The target is a phage tail terminator family protein from Anaerococcus.

Target sequence: MITTLDIQNYIADKIHKNFKEKVVERDAKEAYPESCFFIYIDKQEMHSMNISQNKKIYPILIHFKNPSNVTVQETSEKLMRIFDFSHKIKDTWVVVSNFECEIYEEDLMLAFDISFYVGKNRVREEREIMKKLRLKKEE

Starting minibinder: SKERLEAILELIDLFDFVQSFSQKAQDDYEEKNKNSKDPIKVERIISSIAKLGESIMDPIAKAIYILEQ

Computed backbone of the complex, before any changes:
């Protein structure tokens, strides 16, 4: 099952492969570079779609502090290209949506959702349906 | 009814099939194209497969929900 840590590690690795700036942990006690990345995965949503399926949604925020590239616009386009596509995280291809990149002073803020379906306990749910059927027949 | 339960179970099986097929199609396309000279195009196509899969799965999930009511 994909976890918040799996998503964070995937995003950090993707940043590492495409940028020289480091990903800094939010609660790190050491000083961090003037130019760096922060990854925020502060909530997750689980939507019960029906008896058998949930849909999980992770809102992601990437904060690129003080990028040193030629232009902020070119940097924002690179970030969007890297993250706008579907990604395989652990063993699952996820869907990316609601993509937004904002320029705030000298910083870039990239926000998007990662979503995927997760099955409920299908065997248990089938048993519960069958129990209801048997009760109705006996009445 | 029994027919209603059977319809729900068939739609769940269809959902699972579409999900598995979509994941496999993405894996297969990635593997077939791992030496591509245009990796951005490969990623774009995989994303389209993922989004198409979701667009098929979402209505099936909704149909299951409706039949549960």

Every structure and binding outcome below was computed, not measured.

## Trial 1: Q19->V + I40->W

In the starting design, the first parent, binder Q19 grazed target Y117 from helix 1, while I40 on helix 2 rested against target F85. The predicted binding outlook for this pair was strongly negative. No reliable pose emerged, so the contacts could not show whether the lost amide or the added bulk was responsible.

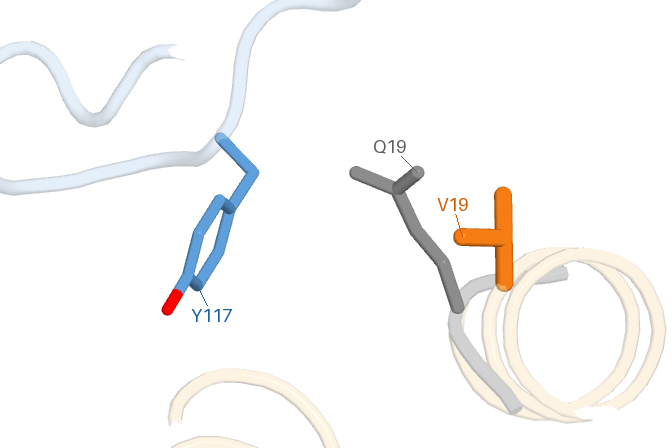
Q19->V near target Y117, overlaid on the parent's pose, with the old side chain gray, the new one orange and the target blue. The close-ups each come from a single predicted structure, whose polar contacts are dashed; a bond that most other predictions lack is treated as absent in the text.

## Trial 2: Q23->R + I64->F

Binder Q23 lay against target W93 and hydrogen bonded to its backbone, and binder I64 touched target N50. The variant showed greatly reduced predicted binding and could not be placed with confidence. Both replacements were larger, so crowding at either site was a plausible cause.

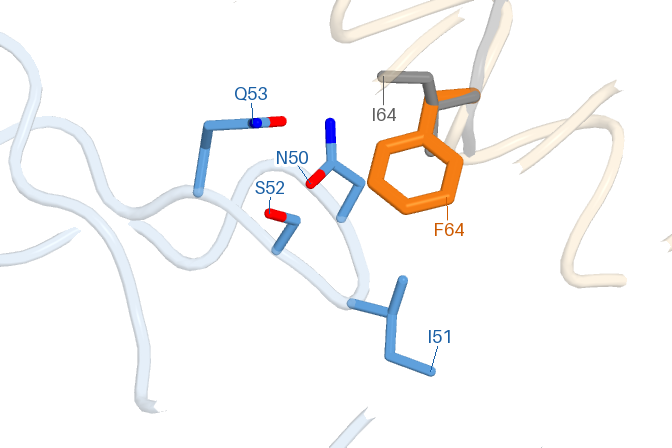
I64->F overlaid on the parent's pose, beside target N50, I51, S52 and Q53.

## Trial 3: A61->W + E68->S

On helix 2, A61 sat against target Y117, with its backbone hydrogen bonded to target N50. Binder E68 touched target N50 and I51 and bonded to the I51 backbone. With these mutations, the binder was expected to bind far less avidly. There was no trustworthy pose, possibly because an indole could not fit where a methyl group had been.

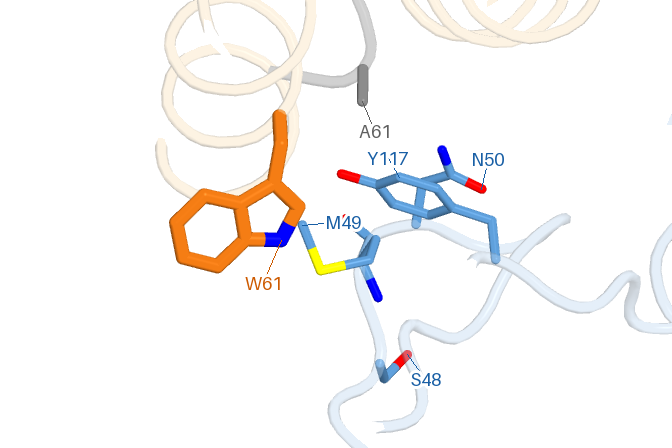
A61->W among target S48, M49, N50 and Y117.

## Trial 4: K2->V + F15->T

On helix 1, K2 had no lasting contact, whereas F15 lay against target Q53 and Y117. Modelled recognition of the target was much poorer than in the parent. Binder T15 hydrogen bonded to Q53 but missed Y117, and V2 stayed out of contact. Losing the aromatic packing probably mattered most, despite some new contacts along helix 2.

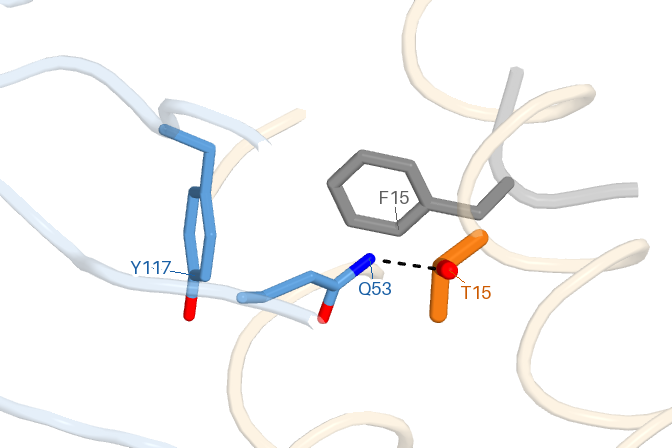
F15->T beside target Q53 and Y117.

## Trial 5: D27->E + E43->Q

Binder D27 made a salt bridge with target K88 and a hydrogen bond to target W93, while binder E43 leaned on target F85. Once both mutations were in, the predicted interaction weakened. Q43 still met F85, but E27 only brushed its partners, and binder Q23 lost its bond to the W93 backbone. Since glutamate kept the charge, aspartate's shorter reach may have mattered.

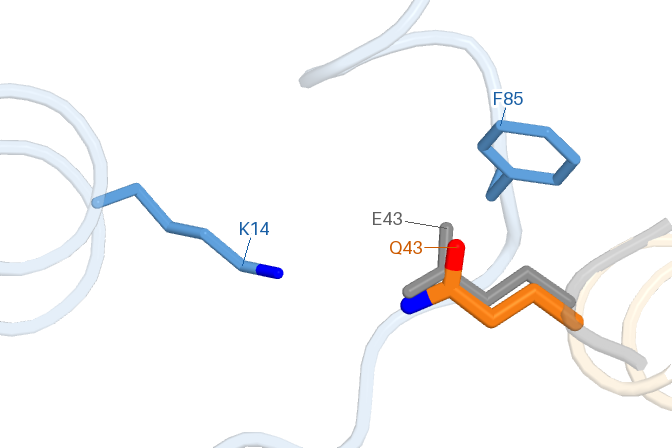
E43->Q near target K14 and F85.

## Trial 6: F15->K + E30->W

These helix 1 mutations replaced the ring against target Q53 and Y117 and the glutamate against target W93. The computed outlook for binding was much worse. Both new residues kept those neighbours, although binder I12 lost target S52. A flexible, charged lysine was probably a poor substitute for a flat ring, but the tryptophan could also have contributed.

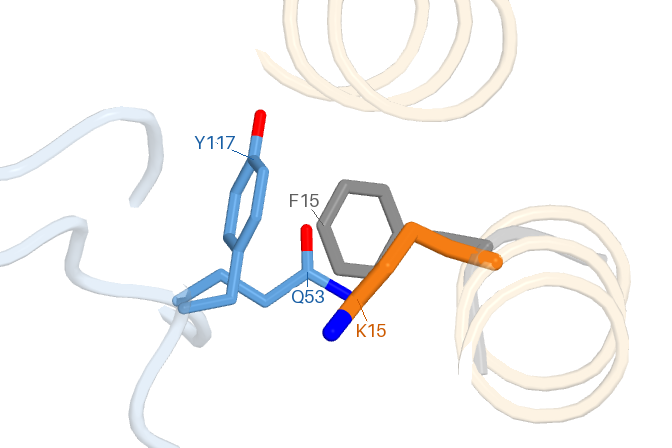
F15->K beside target Q53 and Y117.

## Trial 7: Q26->D + A61->R

Binder Q26 touched target W93, and binder A61 was tucked against target N50 and Y117. This variant showed a steep fall in predicted binding, with no dependable pose. Arginine may have been too large for position 61, as suspected for tryptophan.

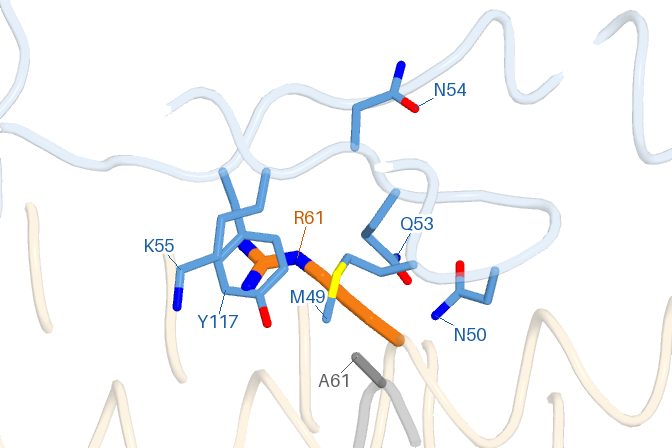
A61->R overlaid on the parent's pose, near target M49, N50, K55 and Y117.

## Trial 8: Q26->H + K51->L

Binder Q26 lay on target W93, while binder K51 only skimmed target V95 and V96. With this pair, the binder was predicted to hold the target less tightly. H26 stayed on W93, and L51 made no persistent contact. These small changes did not clearly explain the loss.

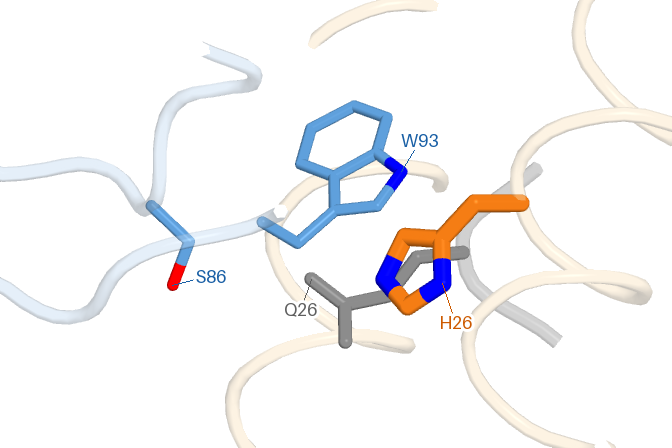
Q26->H near target S86 and W93.

## Trial 9: E43->K + A61->S

On helix 2, E43 rested on target F85, while A61 touched target Y117 and bonded through its backbone to target N50. Predicted recognition improved over the parent, and both mutations were carried forward.

S61 kept alanine's contacts and added a second hydrogen bond to N50. K43 remained on F85 but sat near the like charge of target K14, and binder R44 lost its F85 contact. A hydroxyl small enough to fit was the likelier source of the gain, though neither mutation was tested alone.

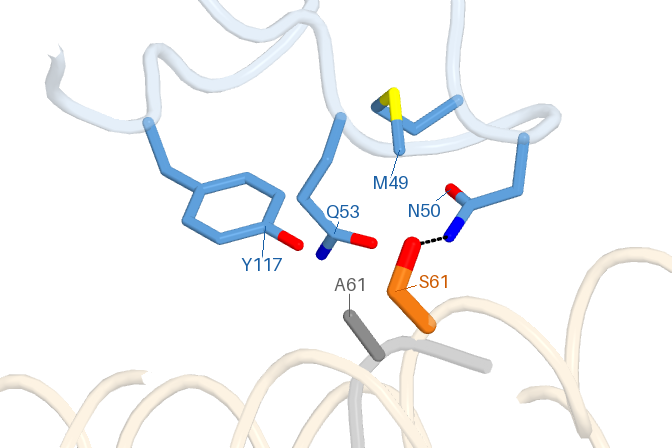
A61->S among target M49, N50, Q53 and Y117.

## Trial 10: M57->V + S61->W

In the new parent, M57 and S61 both touched target Y117, and S61 bonded twice to target N50. With these mutations introduced, the modelled interaction weakened sharply. No convincing pose was found, which again suggested little room at position 61, although shortening M57 may have hurt too.

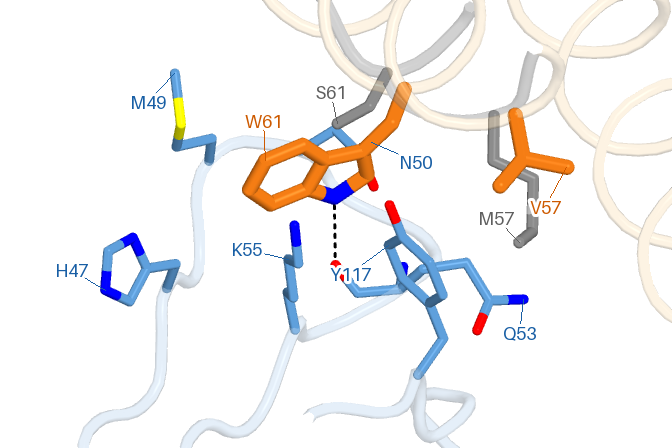
M57->V + S61->W near target M49, N50, K55 and Y117.

## Trial 11: L9->Q + I46->F

L9 on the parent's helix 1 lay against target R127 and M130, and I46 on helix 2 met target W93. The binding forecast was strongly unfavorable. Q9 had no stable contact, and although F46 still touched W93, binder S47 lost a hydrogen bond to the backbone of target S86. Lost hydrophobic packing or crowding by the new ring could each have been responsible.

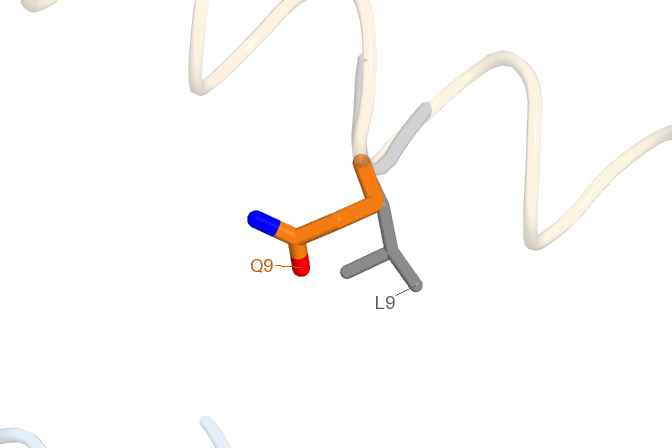
L9->Q with the parent overlaid on the new pose and no target residue close enough to draw.

## Trial 12: E30->K + D58->F

Binder E30 touched target W93, while binder D58 formed a salt bridge with target K55 and a hydrogen bond to target Y117. The variant showed reduced binding in the prediction. K30 stayed on W93, but F58 traded both polar links for contact with target M49, and binder S61 lost its added bond to target N50. New contacts elsewhere apparently did not make up for this.

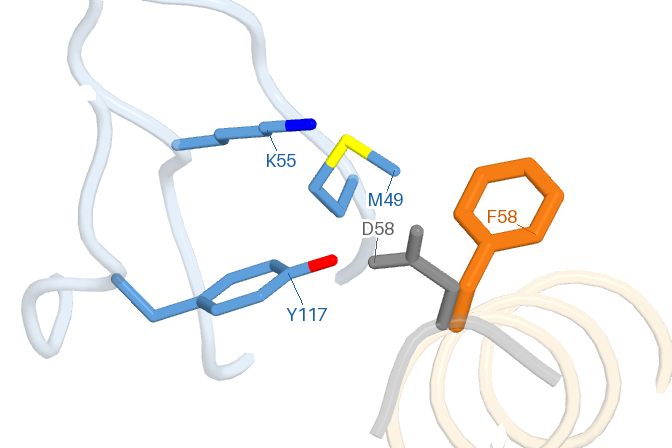
D58->F near target M49, K55 and Y117.

## Trial 13: F15->Y + E68->I

Binder F15 sat against target Q53 and Y117, and binder E68 engaged target N50 and I51. With both changed, much weaker binding was expected. The pose shifted: Y15 met N50 and Q53 but left Y117, while I68 touched I51 without bonding to its backbone, gaining a backbone bond to target K136 instead. Binder D58 also lost its salt bridge with target K55. Either mutation could have driven the shift.

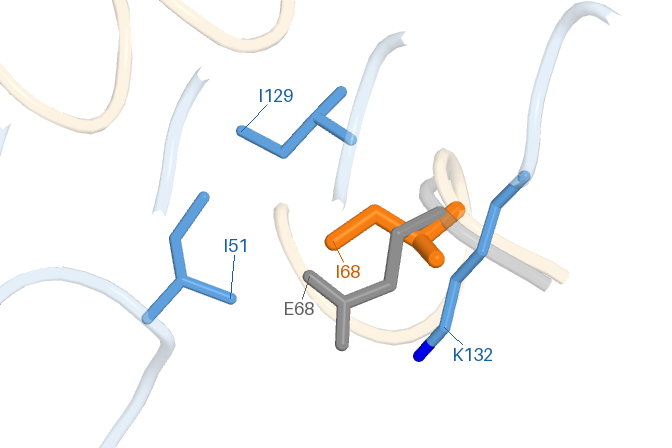
E68->I near target I51, I129 and K132, with the parent overlaid on the new pose.

## Trial 14: I12->F + F15->L

Binder I12 touched target S52 and R127, one helical turn from F15 on target Q53 and Y117. Computed recognition was far poorer than in the parent. The pose was too uncertain to interpret, but the result fitted a preference for phenylalanine at position 15.

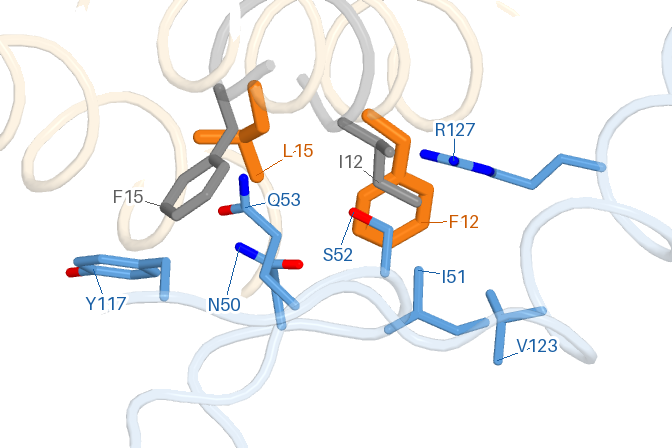
I12->F + F15->L near target S52, Q53, Y117 and R127.

## Trial 15: Q26->M + D27->I

Both binder residues contacted target W93, and D27 also paired with target K88. Once they were replaced, the predicted interaction weakened. M26 still lay on W93, whereas I27 scarcely reached either partner. Isoleucine could supply neither the salt bridge nor the hydrogen bond, a likely reason for the decline.

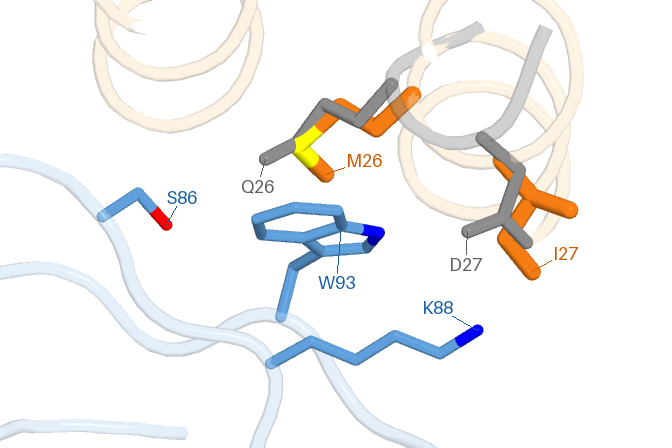
Q26->M + D27->I near target S86, K88 and W93.

## Trial 16: Q26->Y + E68->Y

Binder Q26 rested on target W93, and binder E68 touched target N50 and I51, bonding to the latter's backbone. The modelled binding outlook was very poor. Y26 kept W93, but Y68 retained only the packing against I51. Losing the hydrogen bond at the end of helix 2 may have been costly, as may the extra bulk at position 26.

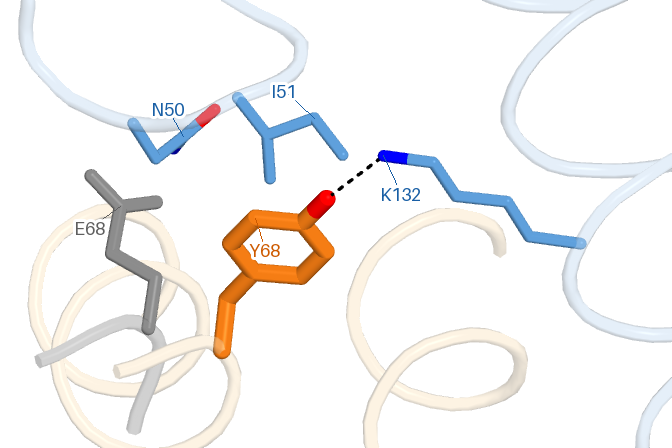
E68->Y near target N50, I51 and K132.

## Trial 17: E30->V + D58->Q

Binder E30 bordered target W93, and binder D58 linked target K55 and Y117. The variant showed a large drop in computed binding. V30 still touched W93, but Q58 had no regular partner. Binder E54 picked up Y117, while binder S61 lost it. As with phenylalanine at position 58, removing the charge that paired with K55 probably unsettled this patch.

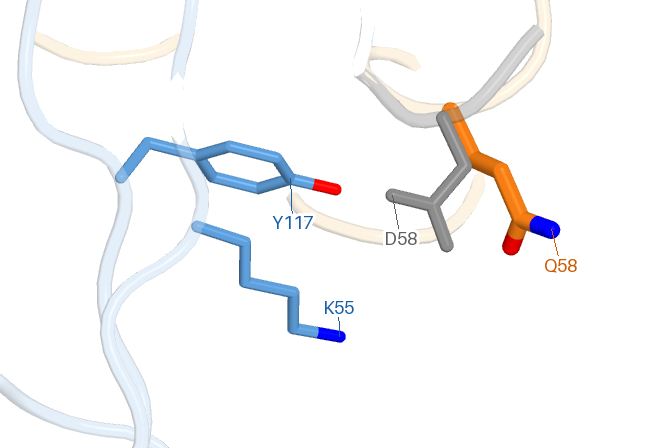
D58->Q beside target K55 and Y117.

## Trial 18: E30->T + I40->V

In the parent, E30 touched target W93 and I40 touched target R81. With these smaller residues, the binder was predicted to bind about as before, and the parent was retained. T30 only grazed W93, and V40 lightly met target F85. Neither original contact seemed essential, pointing to the accompanying mutations in the earlier trials at position 30.

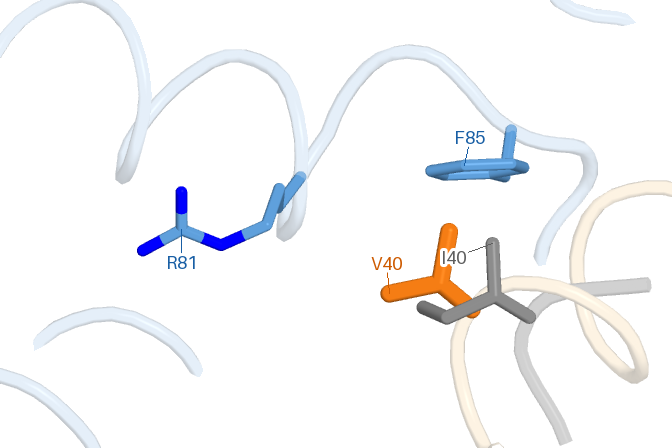
I40->V near target R81 and F85.

## Trial 19: L5->M + Q26->A

On helix 1, L5 made only glancing contact with target M130, and Q26 lay against target W93. Predicted recognition was better than in the parent, and both mutations were kept.

M5 had no consistent contact, while A26 still reached W93. Binder Q23, K51 and E54 gained packing against target T92, V95 and K55, respectively. Small, helix-favoring alanine may have let the binder settle more snugly, but its effect was not separated from that of M5.

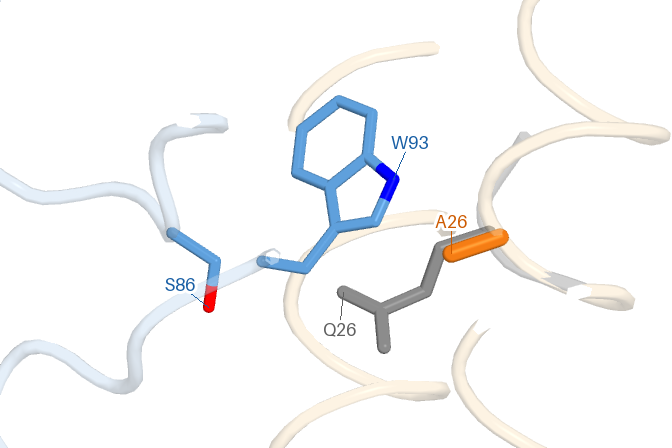
Q26->A near target S86 and W93.

## The resulting design and what the target favored

The best design carried L5->M + Q26->A + E43->K + A61->S, and its predicted binding was far better than that of the start, with a confidently modelled interface.

Final sequence: SKERMEAILELIDLFDFVQSFSQKAADDYEEKNKNSKDPIKVKRIISSIAKLGESIMDPISKAIYILEQ

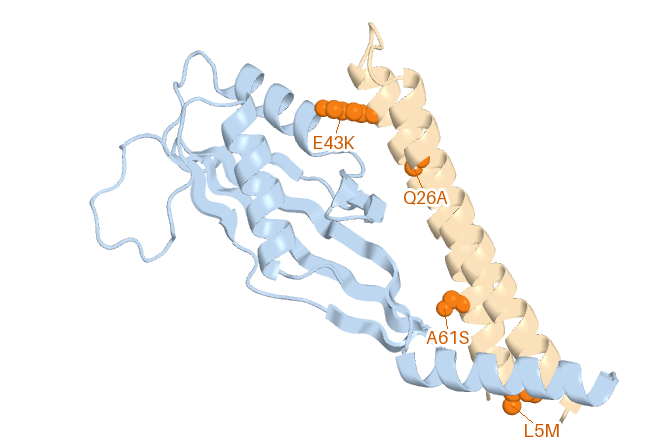
The final complex, with the target pale blue, the binder pale orange and the mutated side chains as orange spheres.

The predictions favored a binder that held two main patches. Around target N50, K55 and Y117, they preferred phenylalanine at binder position 15 for aromatic packing, aspartate at 58 for its salt bridge and hydrogen bond, and a small residue at 61, with serine able to add a bond to N50. Glutamate at 68 tied the helix end to the backbone of target I51. Binder E54, M57 and I64 filled out this patch, and L9 and I12 added hydrophobic contacts farther along the target.

Around target K88 and W93, the preferred binder had aspartate at 27, glutamine at 23 bonding to the W93 backbone, and alanine at 26 and isoleucine at 46 against that tryptophan. Positions 30 and 40 tolerated smaller side chains.

Because the mutations came in pairs, these single-position preferences remained inferences. On that basis, the predictions argued against putting bulk at binder position 61, replacing F15 or E68, removing the charge at 58, or exchanging D27 even for glutamate.